The target is a Roadblock/LAMTOR2 domain-containing protein from Candidatus Lokiarchaeota, a group of archaea considered close relatives of the eukaryotes. The sequence shown may be one domain of it.

Target: MDIEQLIPEFNAFQQEFPDFDLFIILASDGEVLYSSNPEKVNPEETRSLMHAWLKRESACMFGQKRYPILSWEPLQFAARNVKGKDALVGTITQSSYYLLAHLKAGAELAPAIGAIQLNRKFWKLI

The site joins two stretches of this chain. One is the N-terminus: a loop of Met1, Asp2 and Ile3 running into a helix with Glu4, Gln5, Ile7 and Pro8. The other runs from Glu31 to Pro43, through the short strand Leu33–Tyr34–Ser35 and into a second helix. The surface mixes greasy patches with acidic residues: Asp2, Glu4, Glu31 and Glu39.

The binder is a nanobody, a single antibody domain that reaches its target mainly through three loops, CDR1 to CDR3.

Starting binder: QVQLQESGGGLVQAGGSLRLSCATSTHLSSRYIMAWFRQAPGKEREFVAVLFLRRGVTDYANSVKNRFTISRDNAKNTVYLQMNSLKPEDTAVYYCAAGTRPLAVHLSSNYANWGQGTQVTVSS

This is the structural model for those sequences.
Amino acid sequence: MDIEQLIPEFNAFQQEFPDFDLFIILASDGEVLYSSNPEKVNPEETRSLMHAWLKRESACMFGQKRYPILSWEPLQFAARNVKGKDALVGTITQSSYYLLAHLKAGAELAPAIGAIQLNRKFWKLI
Amino acid sequence: QVQLQESGGGLVQAGGSLRLSCATSTHLSSRYIMAWFRQAPGKEREFVAVLFLRRGVTDYANSVKNRFTISRDNAKNTVYLQMNSLKPEDTAVYYCAAGTRPLAVHLSSNYANWGQGTQVTVSS
């Protein structure tokens, strides 16, 4: 994994899908390997989020908000905050990293479709 | 251990420009990653910009994107931060940092070498 090569790819992806405003690369234990905005990321929350994803818990916490989980699939993680109407989406990558992203409130992109687009773009890059 | 020294800080009116310099004690190999961080009074140190020396890729905090530019001059062993369209909220002590770890580059803990800082004050 080469973060220097990934940064332009995240920028290009965000230009194509502007509803995304945060990208995070996680190890399977929730360790933050990269974030496009570290101010938005709490490492204790990402550790608990990976546990919730992998153990199929009903919800996760991120940014001090609760996100009921809609899909635990390795290729199509999706969770949505009901009050704020924003979402978390994610996918495993070819090298077994976890790419997590945030969709803004009011996004036109459905969370499941967002996860598919992340997987399609980043599967072999991460 | 590489030594870093910032300069170029000062007082500037909103809308103005300023260029910070970070002199390095020696030529830095392509494995180095250079960054600028800033700390306003009562706030935590925050990421501003990063430059990967290997390929010249840059990245920026959202709050400074399209206003600030990180660059380098190999002949002078100097990294720059060009700051345009300055706002009062850009007021802070600016720190230059150097490290070699290619992950978590937006975190201050990623960097082993730091300058002393230079004050930038933007008045309305």

Numbering is sequential along each chain, not an antibody scheme. In the starting model, CDR2 lies on the N-terminal helix: Phe52 and Val57 pack against Glu4 and Ile7, Arg55 pairs with Asp2 and Glu4, and Asp59 hydrogen-bonds to Tyr34. CDR3 covers the rest: Leu103 packs on Met1 and Ile3, Ala104 bonds backbone to backbone with Leu33, and His106 sits over Tyr34, Ser36 and Pro38. One framework residue, Glu46, lies uncomfortably near the target's Glu39, like charge facing like.

No laboratory measurement supports the structures or the binding outcomes here; both are computed. Each round tests substitutions on the current lead, which changes only when a variant is predicted to bind better.

### Round 1: positions 56 and 59

Two CDR2 residues change: tyrosine in place of Gly56, and glutamine in place of Asp59. Gly56 only grazes the target's Glu4. Asp59 packs on Ile7 and hydrogen-bonds to Tyr34. Does this pair of substitutions help or hurt?

Prediction: It hurts. The variant is expected to bind worse, and the starting design remains the current lead.

The model finds no settled placement for either new residue, so their contacts can't be read. One plausible reason is bulk: tyrosine is far larger than glycine, which sits close to the helix. The pair can't be separated here.

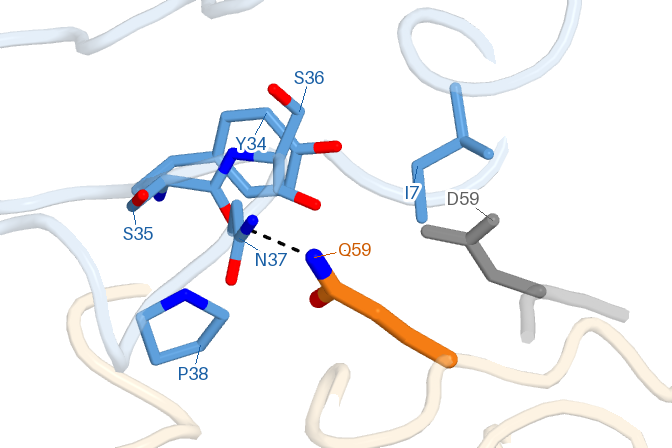
Glutamine in place of Asp59, with the old side chain in gray, the new one in orange and target residues Ile7, Tyr34, Ser35, Ser36, Asn37 and Pro38 in blue. Here and below, any dashes link polar atoms that lie close in one sampled model; the discussion ignores those that don't recur across predictions.

### Round 2: position 55

Lysine takes the place of Arg55 in CDR2. The arginine forms a salt bridge with Asp2 and Glu4, packs on Glu4 and Gln5, and bonds to Glu4 through its backbone. Is the lysine variant worse at binding than the current lead?

Prediction: No, the two are comparable. The current lead is unchanged.

Lysine keeps the backbone bond and the packing on Glu4, but loses the modelled salt bridge and the contact with Gln5. A likely reason this costs so little is that lysine is also positively charged, which still suits an acidic neighbourhood.

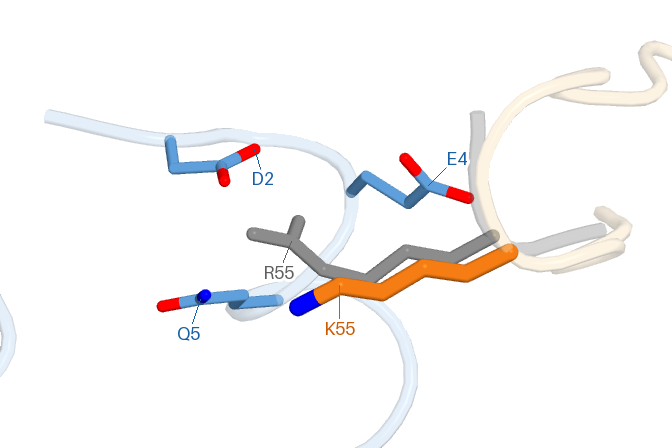
Lysine in place of Arg55, with target residues Asp2, Glu4 and Gln5.

### Round 3: positions 55 and 103

Threonine now replaces Arg55, with its salt bridge to Asp2 and Glu4, and a second threonine replaces Leu103 in CDR3, which packs on Met1 and Ile3. How would you categorise the pair: affinity-enhancing, affinity-reducing or affinity-neutral?

Prediction: Affinity-reducing. The current lead stays as it was.

Neither threonine has a dependable modelled position. The losses on offer are clear, though: position 55 gives up its positive charge, and position 103 swaps a greasy side chain for a more polar one beside greasy target residues. Either could contribute, and this round can't apportion the blame.

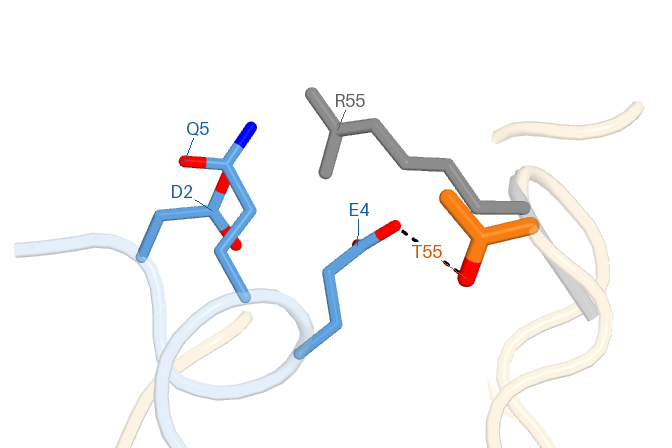
Threonine in place of Arg55, with target residues Asp2, Glu4 and Gln5.

### Round 4: positions 55, 102 and 110

Lysine returns in place of Arg55, joined by two CDR3 substitutions: arginine in place of Pro102 and arginine in place of Asn110. Arg55 has the acidic contacts already described, Pro102 barely reaches Ile3, and Asn110 has no steady contact. Would you expect the trio to destabilise the binder–target complex?

Prediction: No, the complex is likely stabilised. This variant binds better in the prediction and becomes the current lead, carrying Lys55, Arg102 and Arg110.

Arg102 forms a salt bridge with Asp2 and Glu4, while Arg110 just brushes Glu31. Lysine at 55 made little difference alone, so the gain probably involves the new arginines, whose positive charge suits these acids. How much each brings is unresolved.

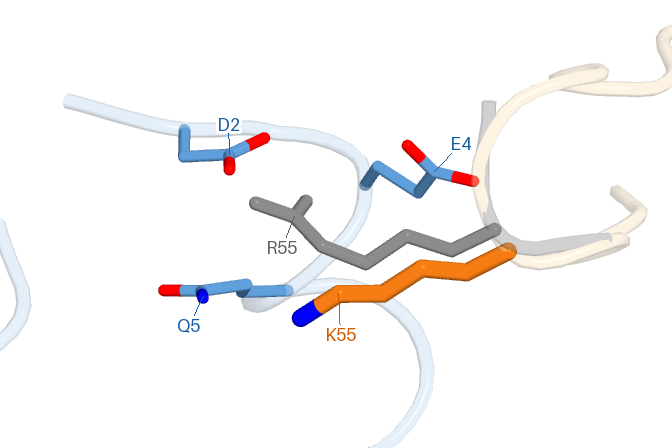
Lysine in place of Arg55, with target residues Asp2, Glu4 and Gln5.

### Round 5: positions 55 and 104

Threonine in place of Lys55 is paired with glycine in place of Ala104. Lys55 packs on Glu4 and bonds to it through its backbone; Ala104, in CDR3, shares a backbone-to-backbone bond with Leu33. Does the pair help or hurt?

Prediction: It hurts. Binding is expected to be worse, and the current lead holds.

The local contacts survive surprisingly well. Thr55 still packs on and hydrogen-bonds to Glu4, and Gly104 keeps the bond to Leu33. Nearby, however, Arg102 loses its salt bridge with Asp2. Losing the positive charge at 55 may matter more than the contacts suggest, but the glycine can't be excluded.

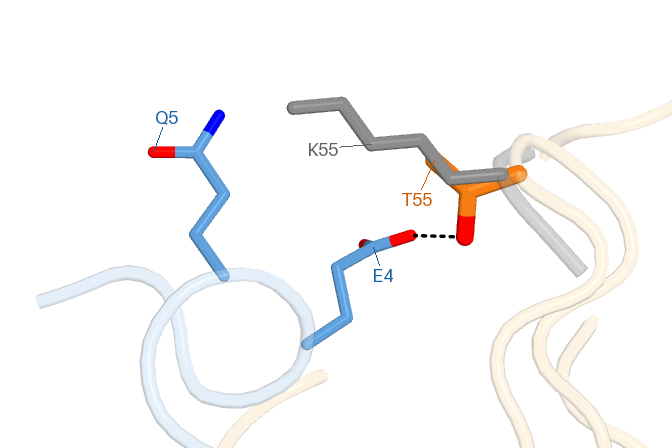
Threonine in place of Lys55, with target residues Glu4 and Gln5.

### Round 6: positions 58, 102 and 110

Three residues change: isoleucine in place of Thr58 in CDR2, histidine in place of Arg102 and asparagine in place of Arg110. Thr58 barely meets Ile7, Arg102 holds Asp2 and Glu4 by salt bridge, and Arg110 lightly touches Glu31. Is this variant worse at binding than the current lead?

Prediction: Yes, worse. The current lead keeps both arginines.

The modelled placement of all three residues is too uncertain to interpret. Still, the variant gives up two full positive charges opposite acidic residues, which is a reasonable suspect. The isoleucine's share remains unknown.

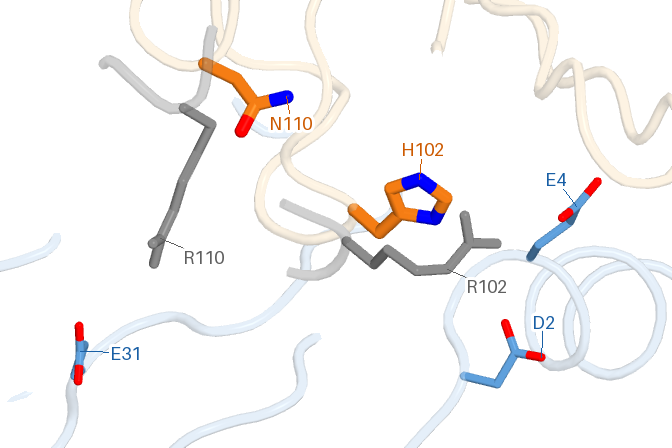
Histidine in place of Arg102 and asparagine in place of Arg110, with target residues Asp2, Glu4 and Glu31.

### Round 7: positions 55, 102 and 106

Proline replaces Lys55, proline replaces Arg102, and glycine replaces His106. Lys55 and Arg102 both engage Glu4, and Arg102 also pairs with Asp2. His106, in CDR3, packs on Tyr34 and Pro38, and its side chain bonds to the backbone of Ser35. Is the combination affinity-enhancing, affinity-reducing or affinity-neutral?

Prediction: Affinity-reducing, and by a large margin. The current lead is kept.

No reliable pose emerges for the new residues. The substitutions remove two positive charges and a whole ring side chain, so a severe loss is unsurprising, though its parts can't be weighed separately.

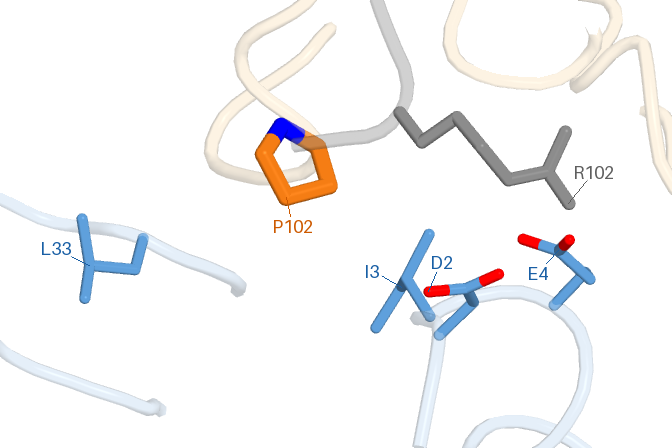
Proline in place of Arg102, with target residues Asp2, Ile3, Glu4 and Leu33.

### Round 8: positions 33 and 105

Two quiet positions change: valine in place of Ile33 in CDR1, and isoleucine in place of Val105 in CDR3. Neither original residue has a steady contact with the target. Would you expect this exchange to destabilise the complex?

Prediction: No, the complex is likely stabilised. The variant is predicted to bind better and becomes the current lead, now with Val33 and Ile105.

Val33 still makes no steady contact, while Ile105 lightly touches Ile3 and Leu33. The slightly larger greasy side chain at 105 may help, but contacts this faint don't really explain the improvement.

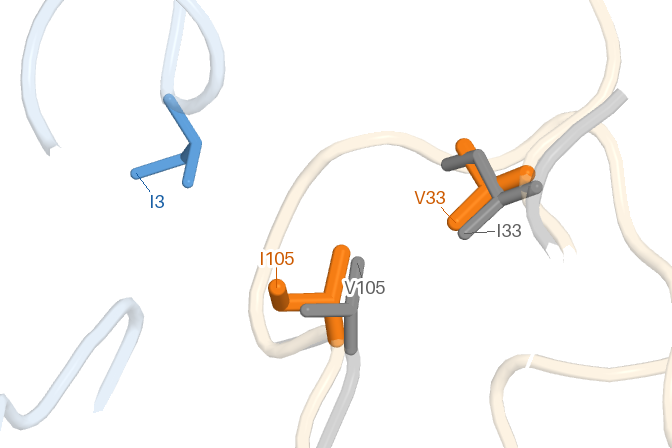
Isoleucine in place of Val105 and valine in place of Ile33, with target residue Ile3.

### Round 9: positions 52, 57 and 103

Arginine replaces Phe52, arginine replaces Val57, and tyrosine replaces Leu103. In the lead, Phe52 packs on Ile3, Glu4 and Ile7; Val57 on Glu4 and Ile7; and Leu103 on Met1 and Ile3. Does the trio help or hurt?

Prediction: It hurts, badly. The current lead is unchanged.

The model can't place the new side chains with confidence. Two greasy CDR2 residues have become charged where they met Ile7, which probably costs more than any attraction to Glu4 returns. Tyrosine's effect at 103 is hidden within the group.

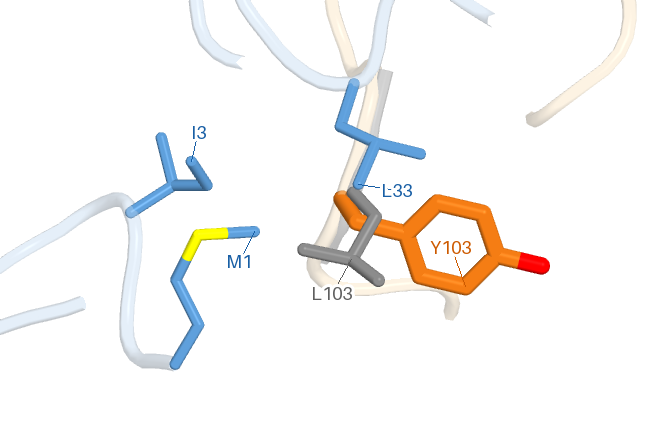
Tyrosine in place of Leu103, laid onto the earlier design's pose, with target residues Met1, Ile3 and Leu33.

### Round 10: positions 107 and 108

Further along CDR3, tyrosine takes the place of Leu107 and proline the place of Ser108. Neither original residue makes steady contact with the target. Is the variant worse at binding than the current lead?

Prediction: No, it's better. Tyr107 and Pro108 join the current lead.

Tyr107 now packs on Val32 and Pro43, while Pro108 still touches nothing steadily. Ala104 gives up some packing on Leu33. The broad aromatic ring at 107 plausibly explains part of the gain, but proline's contribution isn't isolated.

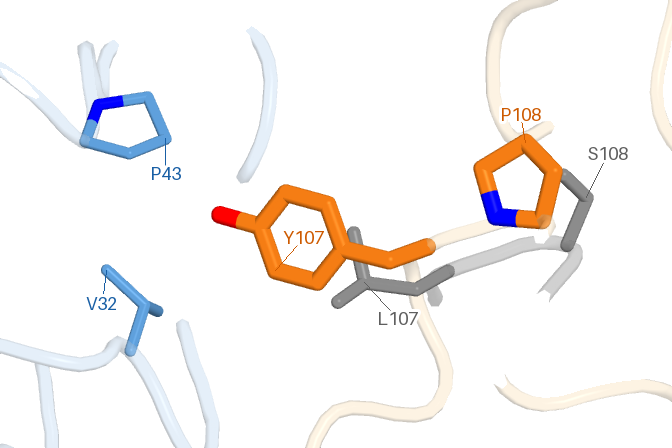
Tyrosine in place of Leu107 and proline in place of Ser108, with target residues Val32 and Pro43.

### Round 11: position 59

Asparagine replaces Asp59 in CDR2, a near match in size that removes the negative charge. The aspartate packs on Ile7 and hydrogen-bonds to Tyr34. Would you call this affinity-enhancing, affinity-reducing or affinity-neutral?

Prediction: Affinity-reducing. The current lead retains Asp59.

Asn59 still packs on Ile7, but the bond to Tyr34 disappears. With only one substitution, the predicted loss belongs to this position, and the missing polar contact is a likely contributor.

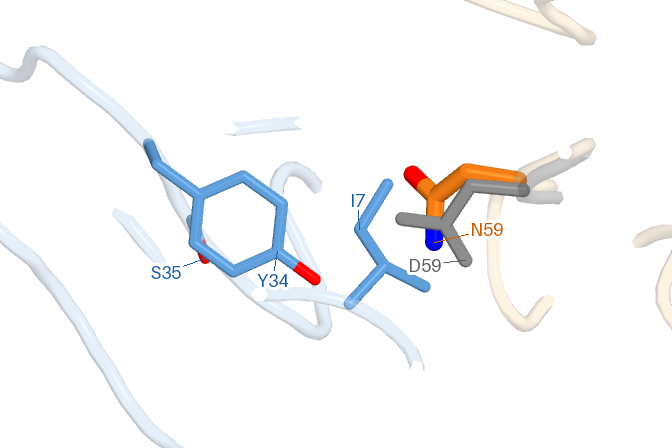
Asparagine in place of Asp59, with target residues Ile7, Tyr34 and Ser35.

### Round 12: position 56

Aspartate replaces Gly56. In the current lead, the glycine's backbone hydrogen-bonds to Glu4. Would you expect the aspartate to destabilise the complex?

Prediction: Yes, the complex is likely destabilised. The current lead keeps its glycine.

Asp56 has no steady contact with the target. Its neighbour Lys55 also loses both its backbone bond and its packing on Glu4, although Arg54 gains some packing there. A negative charge brought near Glu4 probably repels it.

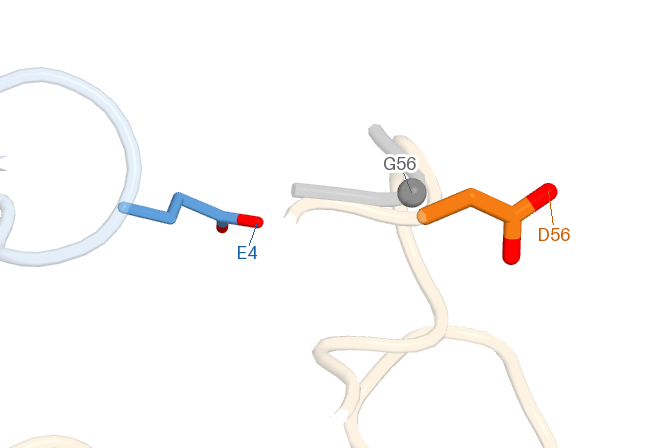
Aspartate in place of Gly56, with target residue Glu4.

### Round 13: positions 59, 106 and 107

Tryptophan replaces Asp59, methionine replaces His106, and leucine replaces Tyr107. The aspartate holds Ile7 and Tyr34; the histidine packs on Tyr34, Ser35 and Pro38 and bonds to the backbone of Ser35; the tyrosine covers Val32 and Pro43. Does the trio help or hurt?

Prediction: It hurts, by a wide margin. The current lead stands.

Trp59 packs on Ile7, Tyr34, Ser35, Ser36 and Pro38, and Met106 on Val32, Tyr34 and Pro38. Leu107 only skims Val32, while Ala104 regains packing on Leu33. More surface is covered, yet the prediction is much worse. Lost polar bonds at 59 and 106 may contribute, but the contacts don't fully account for the drop.

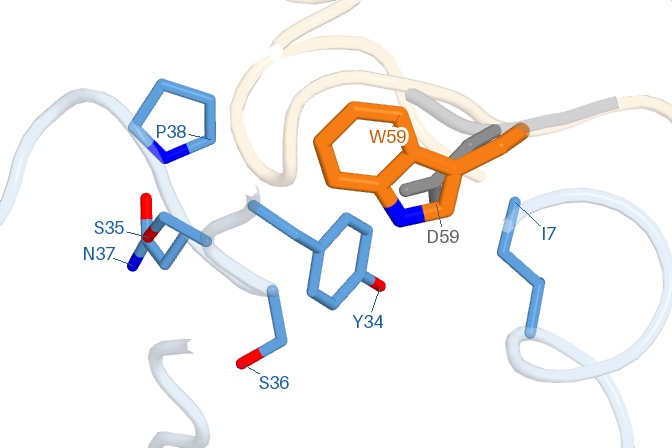
Tryptophan in place of Asp59, with target residues Ile7, Tyr34, Ser35, Ser36, Asn37 and Pro38.

### Round 14: positions 55 and 106

Tyrosine replaces Lys55, and tryptophan replaces His106. The lysine packs on Glu4 and bonds to it through its backbone; the histidine packs on Tyr34, Ser35 and Pro38 and bonds to the backbone of Ser35. Is this variant worse at binding than the current lead?

Prediction: Yes, worse. The current lead is retained.

Tyr55 still packs on Glu4, and Trp106 adds Val32 to the histidine's packing partners. But both lose their hydrogen bonds, and others vanish at Gly56, Asp59 and the framework residue Ser63. Extra aromatic surface apparently doesn't repay the lost polar contacts.

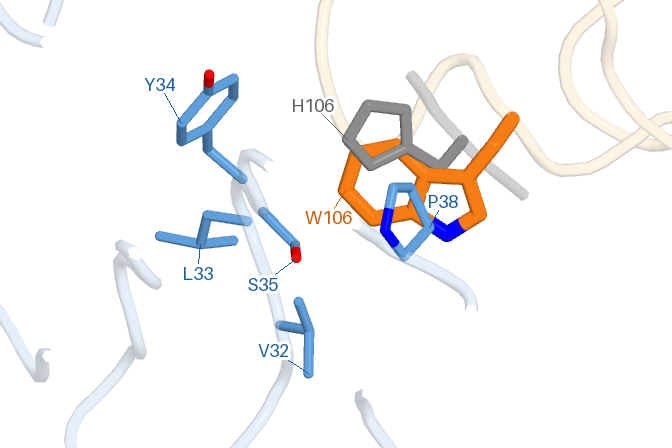
Tryptophan in place of His106, with target residues Val32, Leu33, Tyr34, Ser35 and Pro38.

### Round 15: positions 54 and 56

Tyrosine replaces Arg54, and histidine replaces Gly56, both in CDR2. In the current lead, Arg54 forms a salt bridge with Asp2 and Glu4, and Gly56 bonds to Glu4 through its backbone. Is the pair affinity-enhancing, affinity-reducing or affinity-neutral?

Prediction: Affinity-reducing, strongly so. Arg54 and Gly56 stay in the current lead.

The new side chains lack a trustworthy position. The likely problem is a lost positive charge at 54 together with added bulk at 56, but the two effects remain entangled.

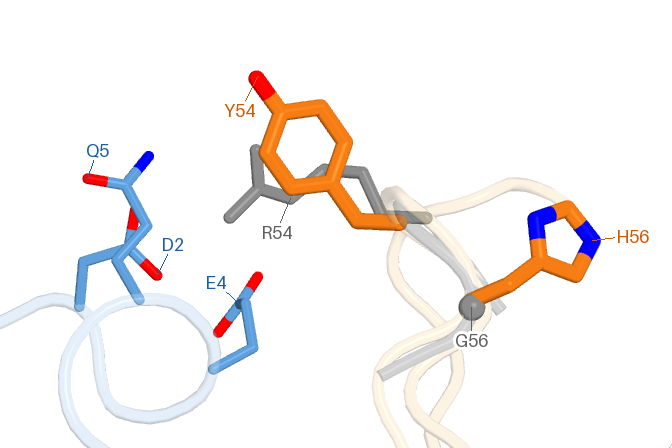
Tyrosine in place of Arg54 and histidine in place of Gly56, with target residues Asp2, Glu4 and Gln5.

### Round 16: positions 54, 102 and 107

Tyrosine again replaces Arg54, now with lysine in place of Arg102 and methionine in place of Tyr107. Both arginines form salt bridges with Asp2 and Glu4, and Tyr107 packs on Val32 and Pro43. Would you expect the trio to destabilise the complex?

Prediction: Yes, the complex is likely destabilised. The current lead doesn't change.

Tyr54 barely meets Glu4, Lys102 only brushes Ile3, and Met107 has no steady contact. Charge pairing and aromatic packing both fade, which fits the predicted loss without ranking the three substitutions.

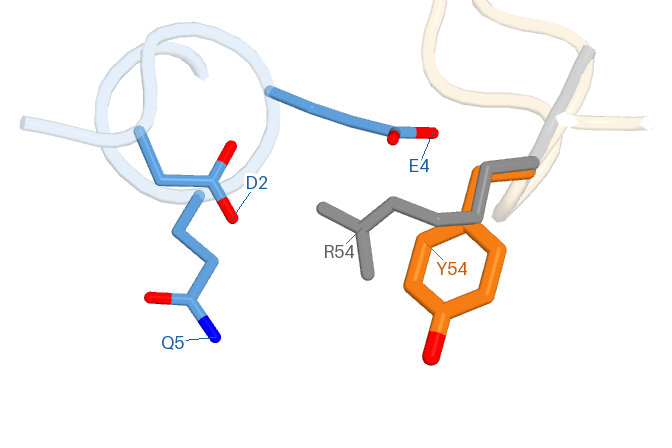
Tyrosine in place of Arg54, with target residues Asp2, Glu4 and Gln5.

### Round 17: positions 52, 56 and 110

Asparagine replaces Phe52, proline replaces Gly56, and lysine replaces Arg110. Phe52 packs on Ile3, Glu4 and Ile7, Gly56 bonds to Glu4 through its backbone, and Arg110 now forms a salt bridge with Glu31. Does the trio help or hurt?

Prediction: It hurts, and heavily. The current lead remains.

None of the replacements has a clear modelled pose. Swapping a large greasy ring for a small polar side chain beside Ile3 and Ile7 is a likely part of the damage. The shares of proline and lysine can't be told.

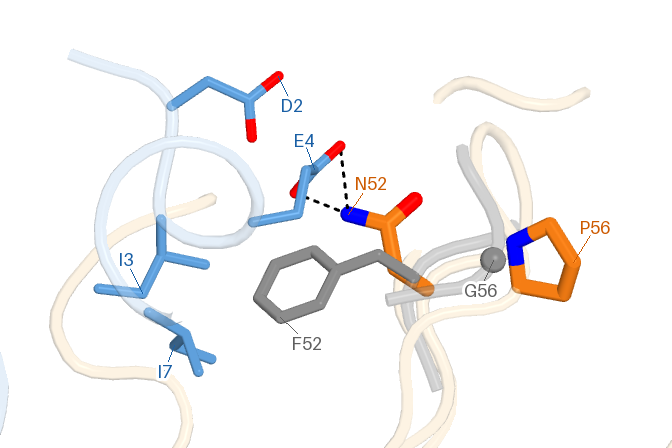
Asparagine in place of Phe52 and proline in place of Gly56, with target residues Asp2, Ile3, Glu4 and Ile7.

### Round 18: position 103

Alanine replaces Leu103 in CDR3, trimming a side chain that packs on Met1 and Ile3. Is the alanine variant worse at binding than the current lead?

Prediction: No, it's better, and by a large margin. Alanine at 103 enters the current lead.

Ala103 packs on Met1 and Leu33. Around it, Val57 gains packing on Pro8, and Arg102 packs on Asp2 and adds a backbone-to-backbone bond with Ile3. Asp59 loses its bond to Tyr34. The smaller side chain may let its neighbours settle more closely, a gain that outweighs the lost bond.

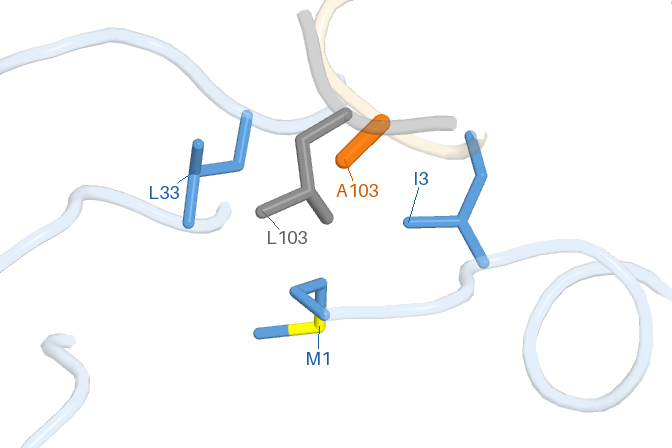
Alanine in place of Leu103, with target residues Met1, Ile3 and Leu33.

### What this target wants from a binder

The overall best is the variant from Round 18, predicted to bind far better than the starting design.

Final binder: QVQLQESGGGLVQAGGSLRLSCATSTHLSSRYVMAWFRQAPGKEREFVAVLFLRKGVTDYANSVKNRFTISRDNAKNTVYLQMNSLKPEDTAVYYCAAGTRRAAIHYPSRYANWGQGTQVTVSS

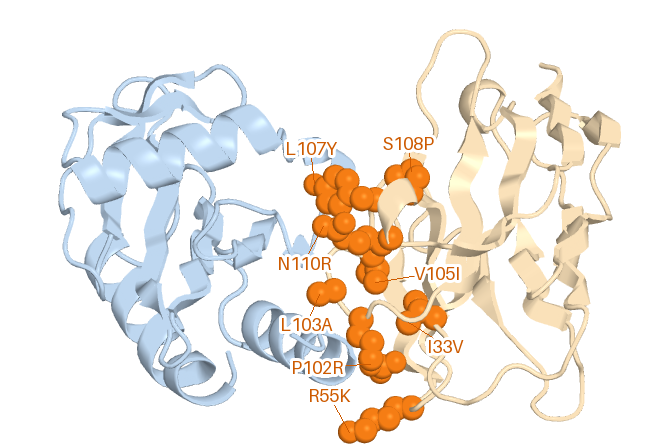
The whole final complex, with the target in pale blue, the binder in pale orange and the side chains that differ from the start as orange spheres.

The predictions favor positive charge opposite the acidic N-terminus. Arg54 and Arg102 face Asp2 and Glu4, and position 55 tolerates arginine or lysine; every variant with an uncharged residue there does worse, though always alongside another substitution. Arg110 pairs with Glu31 in the final model, but its separate value is untested.

Between these charges, the predictions favor greasy side chains at 52 and 57, where Phe52 and Val57 meet Ile7. Tyr107 suits Val32 and Pro43, and the leucine and methionine variants there lose most of that contact. Position 103 favors small and nonpolar: alanine clearly surpasses leucine, while threonine and tyrosine appear only in weaker combinations.

Some positions call for restraint. Gly56 is best left alone: aspartate is predicted to hurt by itself, and tyrosine, histidine and proline all appear in losing groups. Asp59 is favored over asparagine, even though its bond to Tyr34 is absent from the final model. His106 combines packing with a polar bond to Ser35, and no replacement tried there comes out ahead.

What to avoid, then, is negative charge near Glu4, charged or polar replacements in the greasy CDR2 contacts, and bulk added merely to cover more surface. The nearness of Glu46 to the target's Glu39 persists in the final model; no round tests a change there, so it remains an open question.